# An antibody Fv against sirohydrochlorin cobaltochelatase

The target was bacterial sirohydrochlorin cobaltochelatase, an enzyme that inserts cobalt during vitamin B12 synthesis.

Target sequence: MKAVILLGHGSRVPGAGKDMGNVAQILKEKYTLDMVKTCHMSRLGPHFPETLAACVSEGANEVIVIPYFLNMGLHIRLDIPEMMQAEAEKYPDIKIIYGKHLGYDDSFADIIKKELTNLLN

Starting Fv: VH: EVQLVQSGAEVKKPGSSVKVSCKASGGDFLNHSISWVRQAPGQGLEWMGGIYPILGFANYAQKFQGRVTITADESTSTAYMELSSLRSEDTAVYYCARSEIFSTLLDSWGQGTLVTVSS VL: NFMLTQPHSVSESPGKTVTISCTRSSGSITDTYVYWYQQRPGSAPTTVIYRNDKRASGVPDRFSGSIDSSSNSASLTISGLKTEDEADYYCQSKDGSHNAIVFGGGTKLTVL

Folding the sequences together gives this model.
């Protein structure tokens, strides 16, 4: 079974992860994915270790991790290898695939244009 | 089968720089890391640093910090190691080696590149 | 910042058993996995043992790896020693606090 984990930065604000959770629900429903979970690097949970453990306990043998960031600073680039290496060692039989962070995509300009159109009307 | 093919041997003068290439074939370049390991004549293996191409992030051994630069080109599936301010002590065979992303197992090795630094 | 210490050389006769040690200077040998590589003259290293005790593909079952937490060391054991086993052997681990790879000093195995 394949699982998808959206990995967010994190916030001290309760409920700040709601938008990423909405995206995860849409991915699961629209693209018929068996398992889509969300977690955070820091601050309020859930975090990657317990989210990976949940995926494994629910039968995942392949986990696709997609960083839910527009930008990646130096500290995050340092933290990701350490975190992921530690977790991969706990589950040597689980295949972990890491995706590119969101970065550039023409669709982000379309999203901004929609908001801009609303404000200019 | 994954293959790592390195650029050819080089002879350099002290104070110059060398850039060694490592082309990976037969694999997912972005879901692996590339390390650079050197071996001076008659000596052991010494890790210099590595890169995670998908992160665009390189990490270096303390000994080489400031003299080594490791880069990757996704479009050609090629990693590079550049060592500057060369000294005679830098005469060695330079290997690239691959691991699955976030693993420390070096599961495939290039053929090695001899760099000779002589006056 | 730790070192992995190996004997400089070991020798043994064909058919016998040899053990190559790899002792960690600080922190626990069990903190991260240990890997073993074989290197023949003029060639790149190849994997023998991964994740402490797993044999790489194509490696004979006379090669084995083990961990001894009481001596803070890993060991590579080669039974039924053959002349083709003559090579340099390196252990390797990770320094998690620096996200760095650490090699042992290497052991030259001579088969006489």
């Amino acid at each position: 079974m394949k699982a998808v984990i959206l990995l967010g930065h994190g916030s001290r604000v309760p409920g700040a992860g709601k938008d990423m959770g909405n995206v995860a629900q849409i991915l699961k429903e629209k693209y018929t994915l068996d398992m889509v979970k969300t977690c955070h690097m820091s601050r309020l949970g859930p975090h990657f270790p317990e989210t990976l453990a949940a995926c494994v306990s629910e039968g995942a043998n392949e986990v696709i991790v997609i960083p839910y960031f527009l930008n990646m600073g130096l500290h995050i680039r340092l933290d990701i290898p350490e975190m992921m290496q530690a977790e991969a060692e706990k589950y040597p039989d689980i295949k972990i695939i890491y995706g590119k962070h969101l970065g550039y995509d023409d669709s982000f300009a379309d999203i901004i244009k929609k908001e801009l159109t609303n404000l200019l009307n | 089968e994954v293959q790592l093919v390195q650029s050819g041997a080089e002879v350099k003068k002290p104070g110059s720089s060398v850039k060694v290439s490592c082309k990976a074939s037969g694999g997912d370049f972005l879901n692996h890391s590339i390390s650079w390991v050197r071996q001076a004549p008659g000596q052991g293996l010494e890790w210099m640093g590595g890169i995670y191409p998908i992160l665009g992030f390189a990490n270096y051994a303390q000994k080489f910090q400031g003299r080594v630069t490791i880069t990757a080109d996704e479009s050609t599936s090629t990693a590079y190691m550049e060592l500057s301010s060369l000294r005679s002590e830098d005469t060695a065979v330079y290997y690239c080696a691959r691991s699955e992303i976030f693993s420390t197992l070096l599961d495939s090795w290039g053929q090695g590149t001899l760099v000779t630094v002589s006056s | 910042n730790f070192m992995l210490t190996q004997p400089h050389s070991v020798s043994e006769s064909p058919g016998k058993t040899v053990t190559i040690s790899c002792t960690r200077s600080s922190g626990s040998i069990t903190d991260t996995y240990v890997y073993w590589y074989q290197q023949r003259p003029g060639s790149a290293p190849t994997t023998v043992i991964y994740r402490n005790d797993k044999r790489a593909s194509g490696v004979p079952d006379r090669f084995s790896g083990s961990i001894d937490s009481s001596s803070n060391s890993a060991s590579l054991t080669i039974s039924g020693l053959k002349t083709e086993d003559e090579a340099d052997y390196y252990c390797q681990s990770k320094d998690g606090s620096h996200n760095a790879i650490v090699f042992g000093g290497g052991t030259k195995l001579t088969v006489l």

The site covered a helical stretch from Leu74 to Glu89, a strand from Ile96 to Tyr98, and nearby loop residues including Pro92, Gly99 and Lys100. Binder residues are marked heavy or light, and unmarked residues belong to the target. Numbering is sequential along each chain. All structures and outcomes here were computed, and none was measured.

## Around the helix and its neighbouring loops

One would expect the first design, heavy L30H/light Y33W, to bind more weakly than the starting Fv. Light Tyr33 had rested against Glu89 and hydrogen-bonded to its backbone, while heavy Leu30 only grazed Lys100. The variant could not be placed reliably on the target. Losing the tyrosine hydroxyl may have mattered, but the mutations were not tried separately.

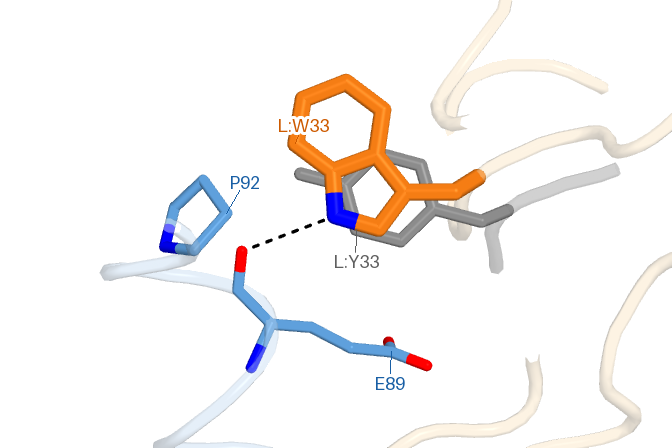
Light Y33W beside Glu89 and Pro92, with the old side chain gray, the new one orange and target residues blue. Throughout, dashed lines are the polar contacts of just the one model drawn; the text follows the consensus of the predictions, so the two can differ.

When light G96R/N99R went into CDR-L3, predicted affinity rose. The original glycine and asparagine had hardly reached the helix. Light Arg96 now lay against Ala86 and formed a salt bridge with Glu89, and light Arg99 met Leu78 and Glu82. Light Lys94 also gained a salt bridge to Glu82, although heavy Leu55 lost contact with Ile80. Long, positive side chains plausibly suited this acidic face, and the design became the running best.

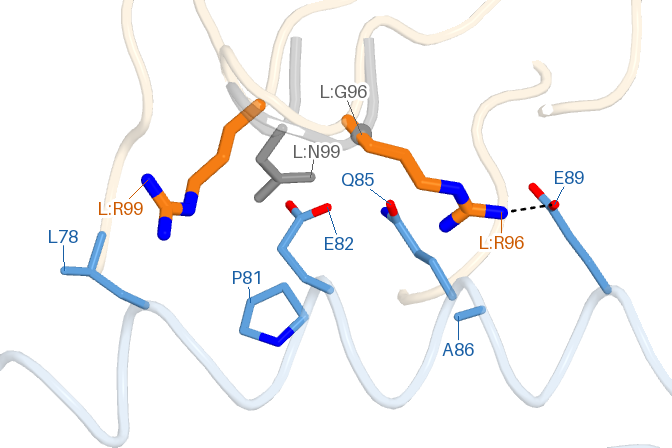
Light G96R/N99R with Leu78, Glu82, Ala86 and Glu89.

Heavy L55M/light R51Y was predicted to be about level with the running best. Heavy Met55 kept the leucine's contacts, including the backbone hydrogen bond to Arg77, and added Ile80. Light Tyr51 still touched Pro92 but lacked the arginine's hydrogen bond to its backbone. A gain may have offset a loss, or neither mattered much. Neither mutation was kept.

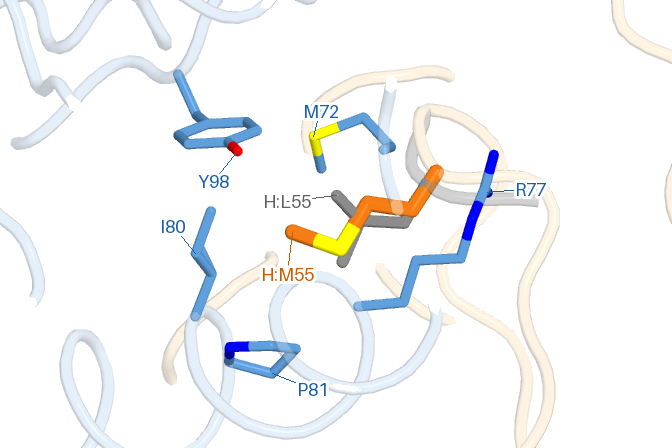
Heavy L55M among Arg77, Ile80, Pro81 and Tyr98.

## The heavy chain across helix and strand

One would expect heavy I54W/light K94L to bind far more weakly than the running best. Heavy Ile54 had fitted against Tyr98, Gly99 and Lys100, and light Lys94 had paired with Glu82 and hydrogen-bonded to Gln85. No dependable model of the complex emerged. Tryptophan may have been too bulky, and leucine could make neither of the lysine's polar bonds.

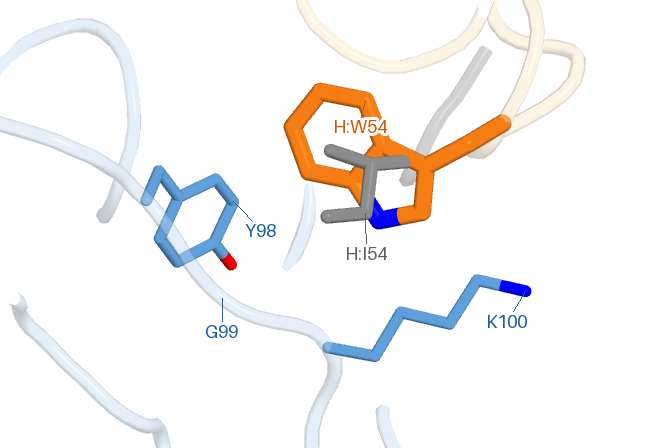
Heavy I54W next to Tyr98, Gly99 and Lys100.

With heavy I54T/F57D in the binder, computed affinity fell sharply. Both mutations made hydrophobic CDR-H2 contacts more polar: heavy Ile54 had sat at the end of the strand, and heavy Phe57 had covered Leu74, Arg77 and Leu78. The new geometry was uncertain, but a carboxylate beside two leucines would probably be costly to bury.

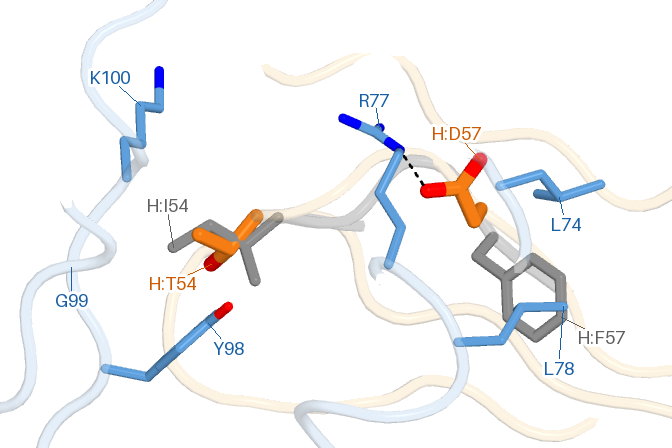
Heavy I54T/F57D with Leu74, Arg77, Leu78, Tyr98, Gly99 and Lys100.

Heavy F102V/T104Q, in CDR-H3, was modelled as much looser than the running best. Heavy Phe102 had spanned helix and strand, touching Pro81, Met84, Gln85, Ile96 and Tyr98, whereas heavy Thr104 just brushed Gln85. The design had no trustworthy placement. Valine was probably too short to replace the ring, though the glutamine could also have contributed.

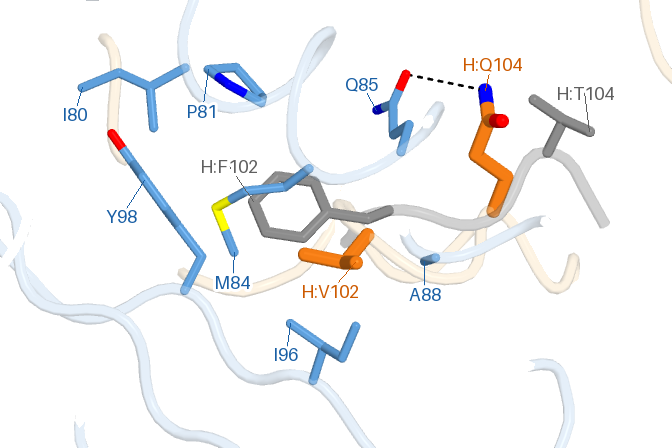
Heavy F102V/T104Q near Pro81, Met84, Gln85, Ile96 and Tyr98.

One would expect heavy N31R to bind about as tightly as the running best. In this CDR-H1 position, arginine hydrogen-bonded to the Tyr98 backbone just as asparagine had. Its added charge found no partner, and the mutation was not carried forward.

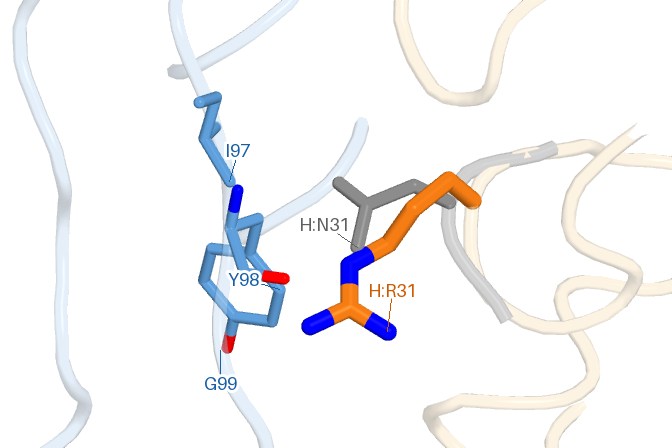
Heavy N31R alongside Ile97, Tyr98 and Gly99.

When heavy F57V was introduced alone, predicted affinity increased. Valine retained the contacts with Arg77 and Leu78 and gave up the one with Leu74. The contacts did not explain the gain, but they suggested that a small nonpolar side chain was enough here. This design became the running best.

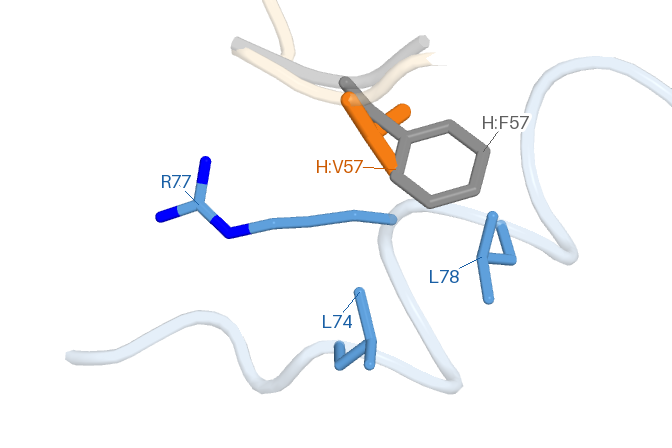
Heavy F57V facing Leu74, Arg77 and Leu78.

Heavy F102L/light R99W was predicted to be far looser than the new running best. It removed the ring between helix and strand together with light Arg99, which by now formed a salt bridge with Asp79 as well as touching Leu78 and Glu82. The new contacts could not be established. Either loss might have accounted for the drop.

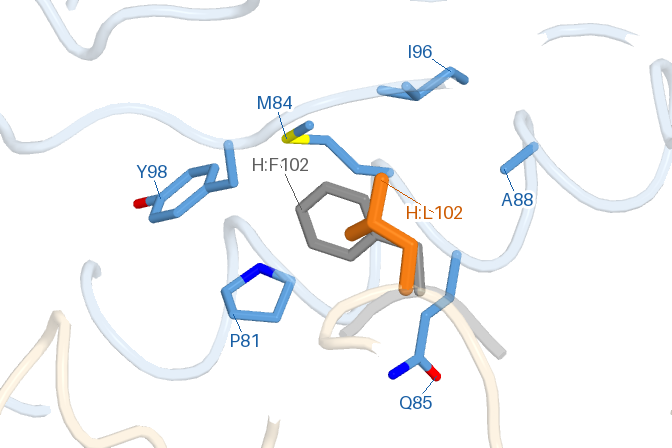
Heavy F102L with Pro81, Met84, Gln85, Ile96 and Tyr98.

One would expect heavy N31Q/Y52F to bind more tightly than the running best. Heavy Gln31 preserved the hydrogen bond to the Tyr98 backbone. In CDR-H2, heavy Phe52 stayed against Pro81 but lost the tyrosine's hydrogen bond to Gln85, which was apparently dispensable. No new contact explained the improvement, and neither mutation could be credited alone. Both joined the running best.

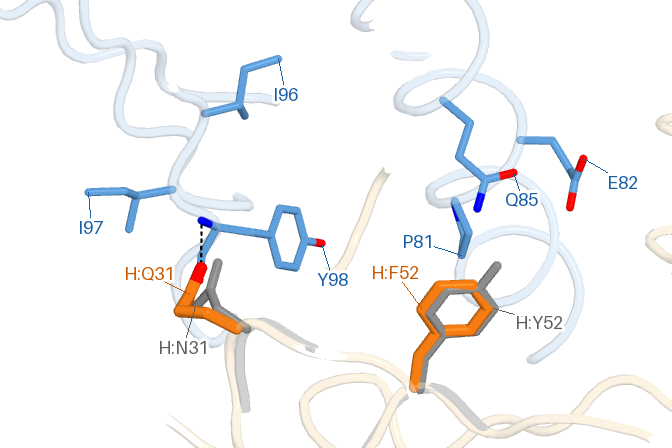
Heavy N31Q/Y52F near Pro81, Gln85, Ile97 and Tyr98.

## The acidic helix face and the CDR-H2 contacts

When light R99Y went in alone, modelled affinity dropped steeply. Tyrosine lay against Pro81, Glu82 and Gln85 and hydrogen-bonded to Gln85, but the arginine's Asp79 salt bridge and Leu78 contact were gone. Charge and reach seemed to be worth more here than aromatic packing.

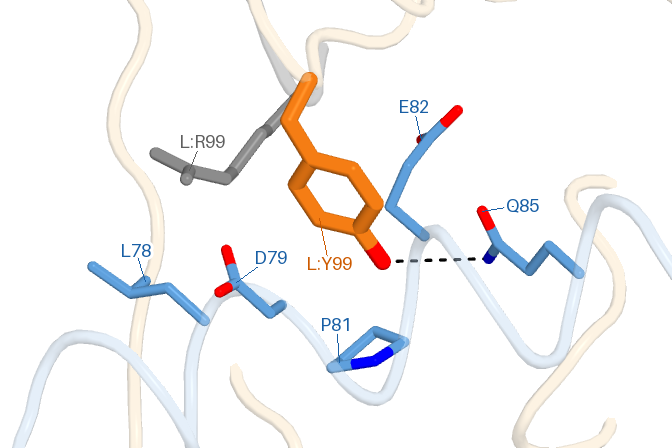
Light R99Y with Leu78, Asp79, Pro81, Glu82 and Gln85.

Heavy S103P/light K94Y was computed to be much looser than the running best. Heavy Ser103 had only skimmed Gln85, and proline made no lasting target contact. Light Tyr94 touched Glu82 and Gln85 and hydrogen-bonded to Glu82, replacing the lysine's salt bridge and its bond to Gln85. Light Arg99 gained a hydrogen bond to the Leu78 backbone. The lost charge, or a proline constraining CDR-H3, may have outweighed these additions.

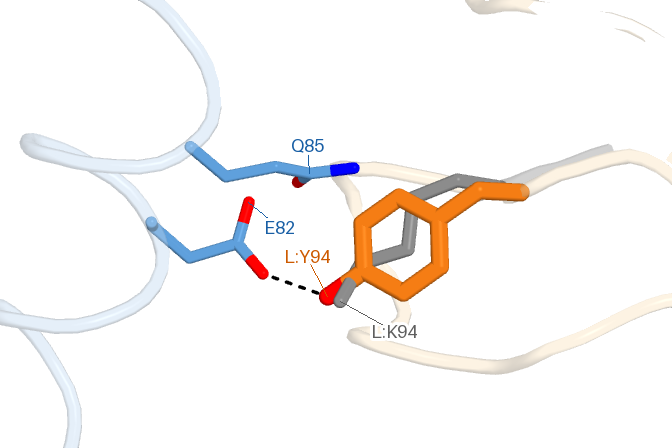
Light K94Y beside Glu82 and Gln85.

One would expect heavy I54H/light R96K to bind far more weakly than the running best. Heavy His54 kept the isoleucine's contacts and added hydrogen bonds to the backbones of Gly99 and Lys100. Light Lys96 lost the Ala86 contact and Glu89 salt bridge and merely grazed Glu82. Nearby, light Lys94 settled against Gln85 and light Arg99 left Leu78. Positive charge alone may not have replaced arginine's reach, although the histidine could also have carried a cost.

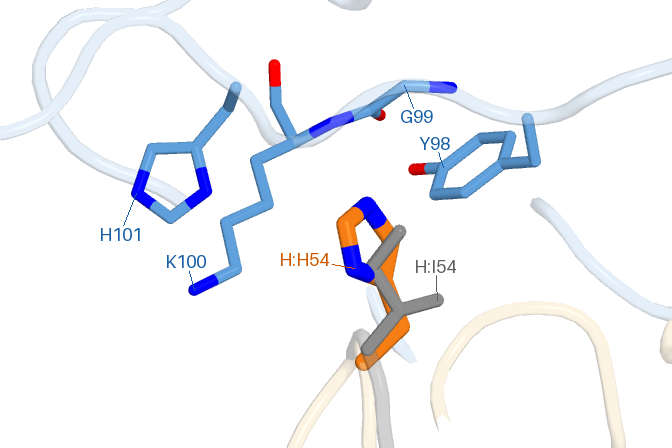
Heavy I54H by Tyr98, Gly99, Lys100 and His101.

With heavy V57I in the binder, predicted affinity held about steady. Isoleucine kept the contacts with Arg77 and Leu78 and also reached Leu74, as phenylalanine once had. Touching Leu74 again brought no evident benefit, so valine stayed.

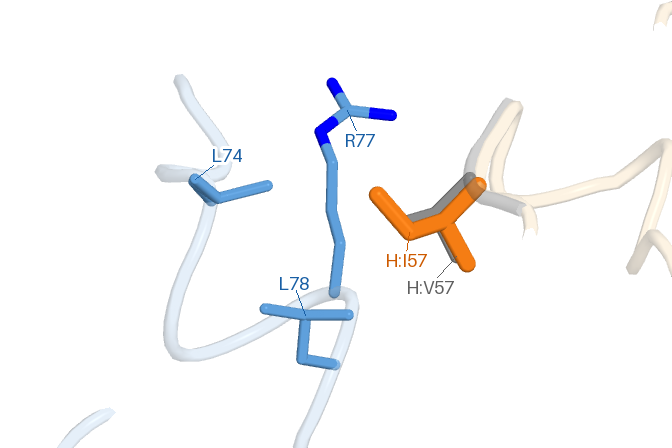
Heavy V57I opposite Leu74, Arg77 and Leu78.

Heavy F52E/light R99H was predicted to be far looser than the running best. Heavy Glu52 still touched Pro81, but brought a negative charge towards an acidic helix. Light His99 contacted and hydrogen-bonded to Glu82 without reaching Leu78 or Asp79, while heavy Val57 picked up Leu74. Charge repulsion and the missing salt bridge were both plausible causes.

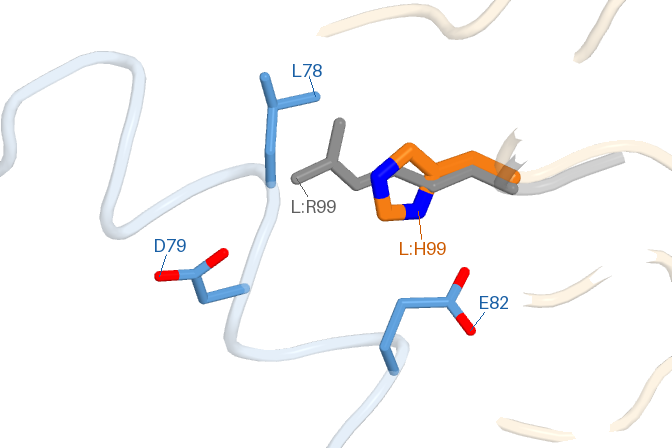
Light R99H with Leu78, Asp79 and Glu82.

## The whole interface

The best design overall carried heavy N31Q/Y52F/F57V and light G96R/N99R, and was predicted to bind far more tightly than the starting Fv.

Final Fv: VH: EVQLVQSGAEVKKPGSSVKVSCKASGGDFLQHSISWVRQAPGQGLEWMGGIFPILGVANYAQKFQGRVTITADESTSTAYMELSSLRSEDTAVYYCARSEIFSTLLDSWGQGTLVTVSS VL: NFMLTQPHSVSESPGKTVTISCTRSSGSITDTYVYWYQQRPGSAPTTVIYRNDKRASGVPDRFSGSIDSSSNSASLTISGLKTEDEADYYCQSKDRSHRAIVFGGGTKLTVL

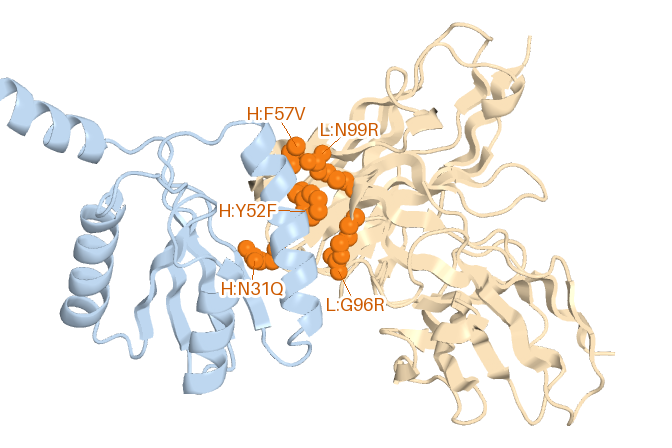
The final complex, with the target pale blue, the binder pale orange and side chains that differ from the start as orange spheres.

The predictions favored a positive CDR-L3 against the acidic helix, with light Lys94 at Glu82, light Arg96 at Glu89 and light Arg99 at Asp79. Beside it they favored a hydrophobic surface: heavy Phe102 between helix and strand, heavy Phe52 on Pro81, heavy Ile54 and heavy Leu55 around Tyr98, and valine or isoleucine at heavy position 57.

Heavy position 31 accepted several hydrogen-bonding side chains at the Tyr98 backbone. Light Tyr33, light Arg51 and heavy Glu74 supplied further polar contacts with Glu89, Pro92 and Lys100, respectively.

The predictions argued most directly against trading light Arg99 for tyrosine. On the less certain evidence of paired mutations, they also disfavored replacing light Lys94, light Arg96 or heavy Ile54, shrinking heavy Phe102, and putting acidic side chains at heavy positions 52 or 57.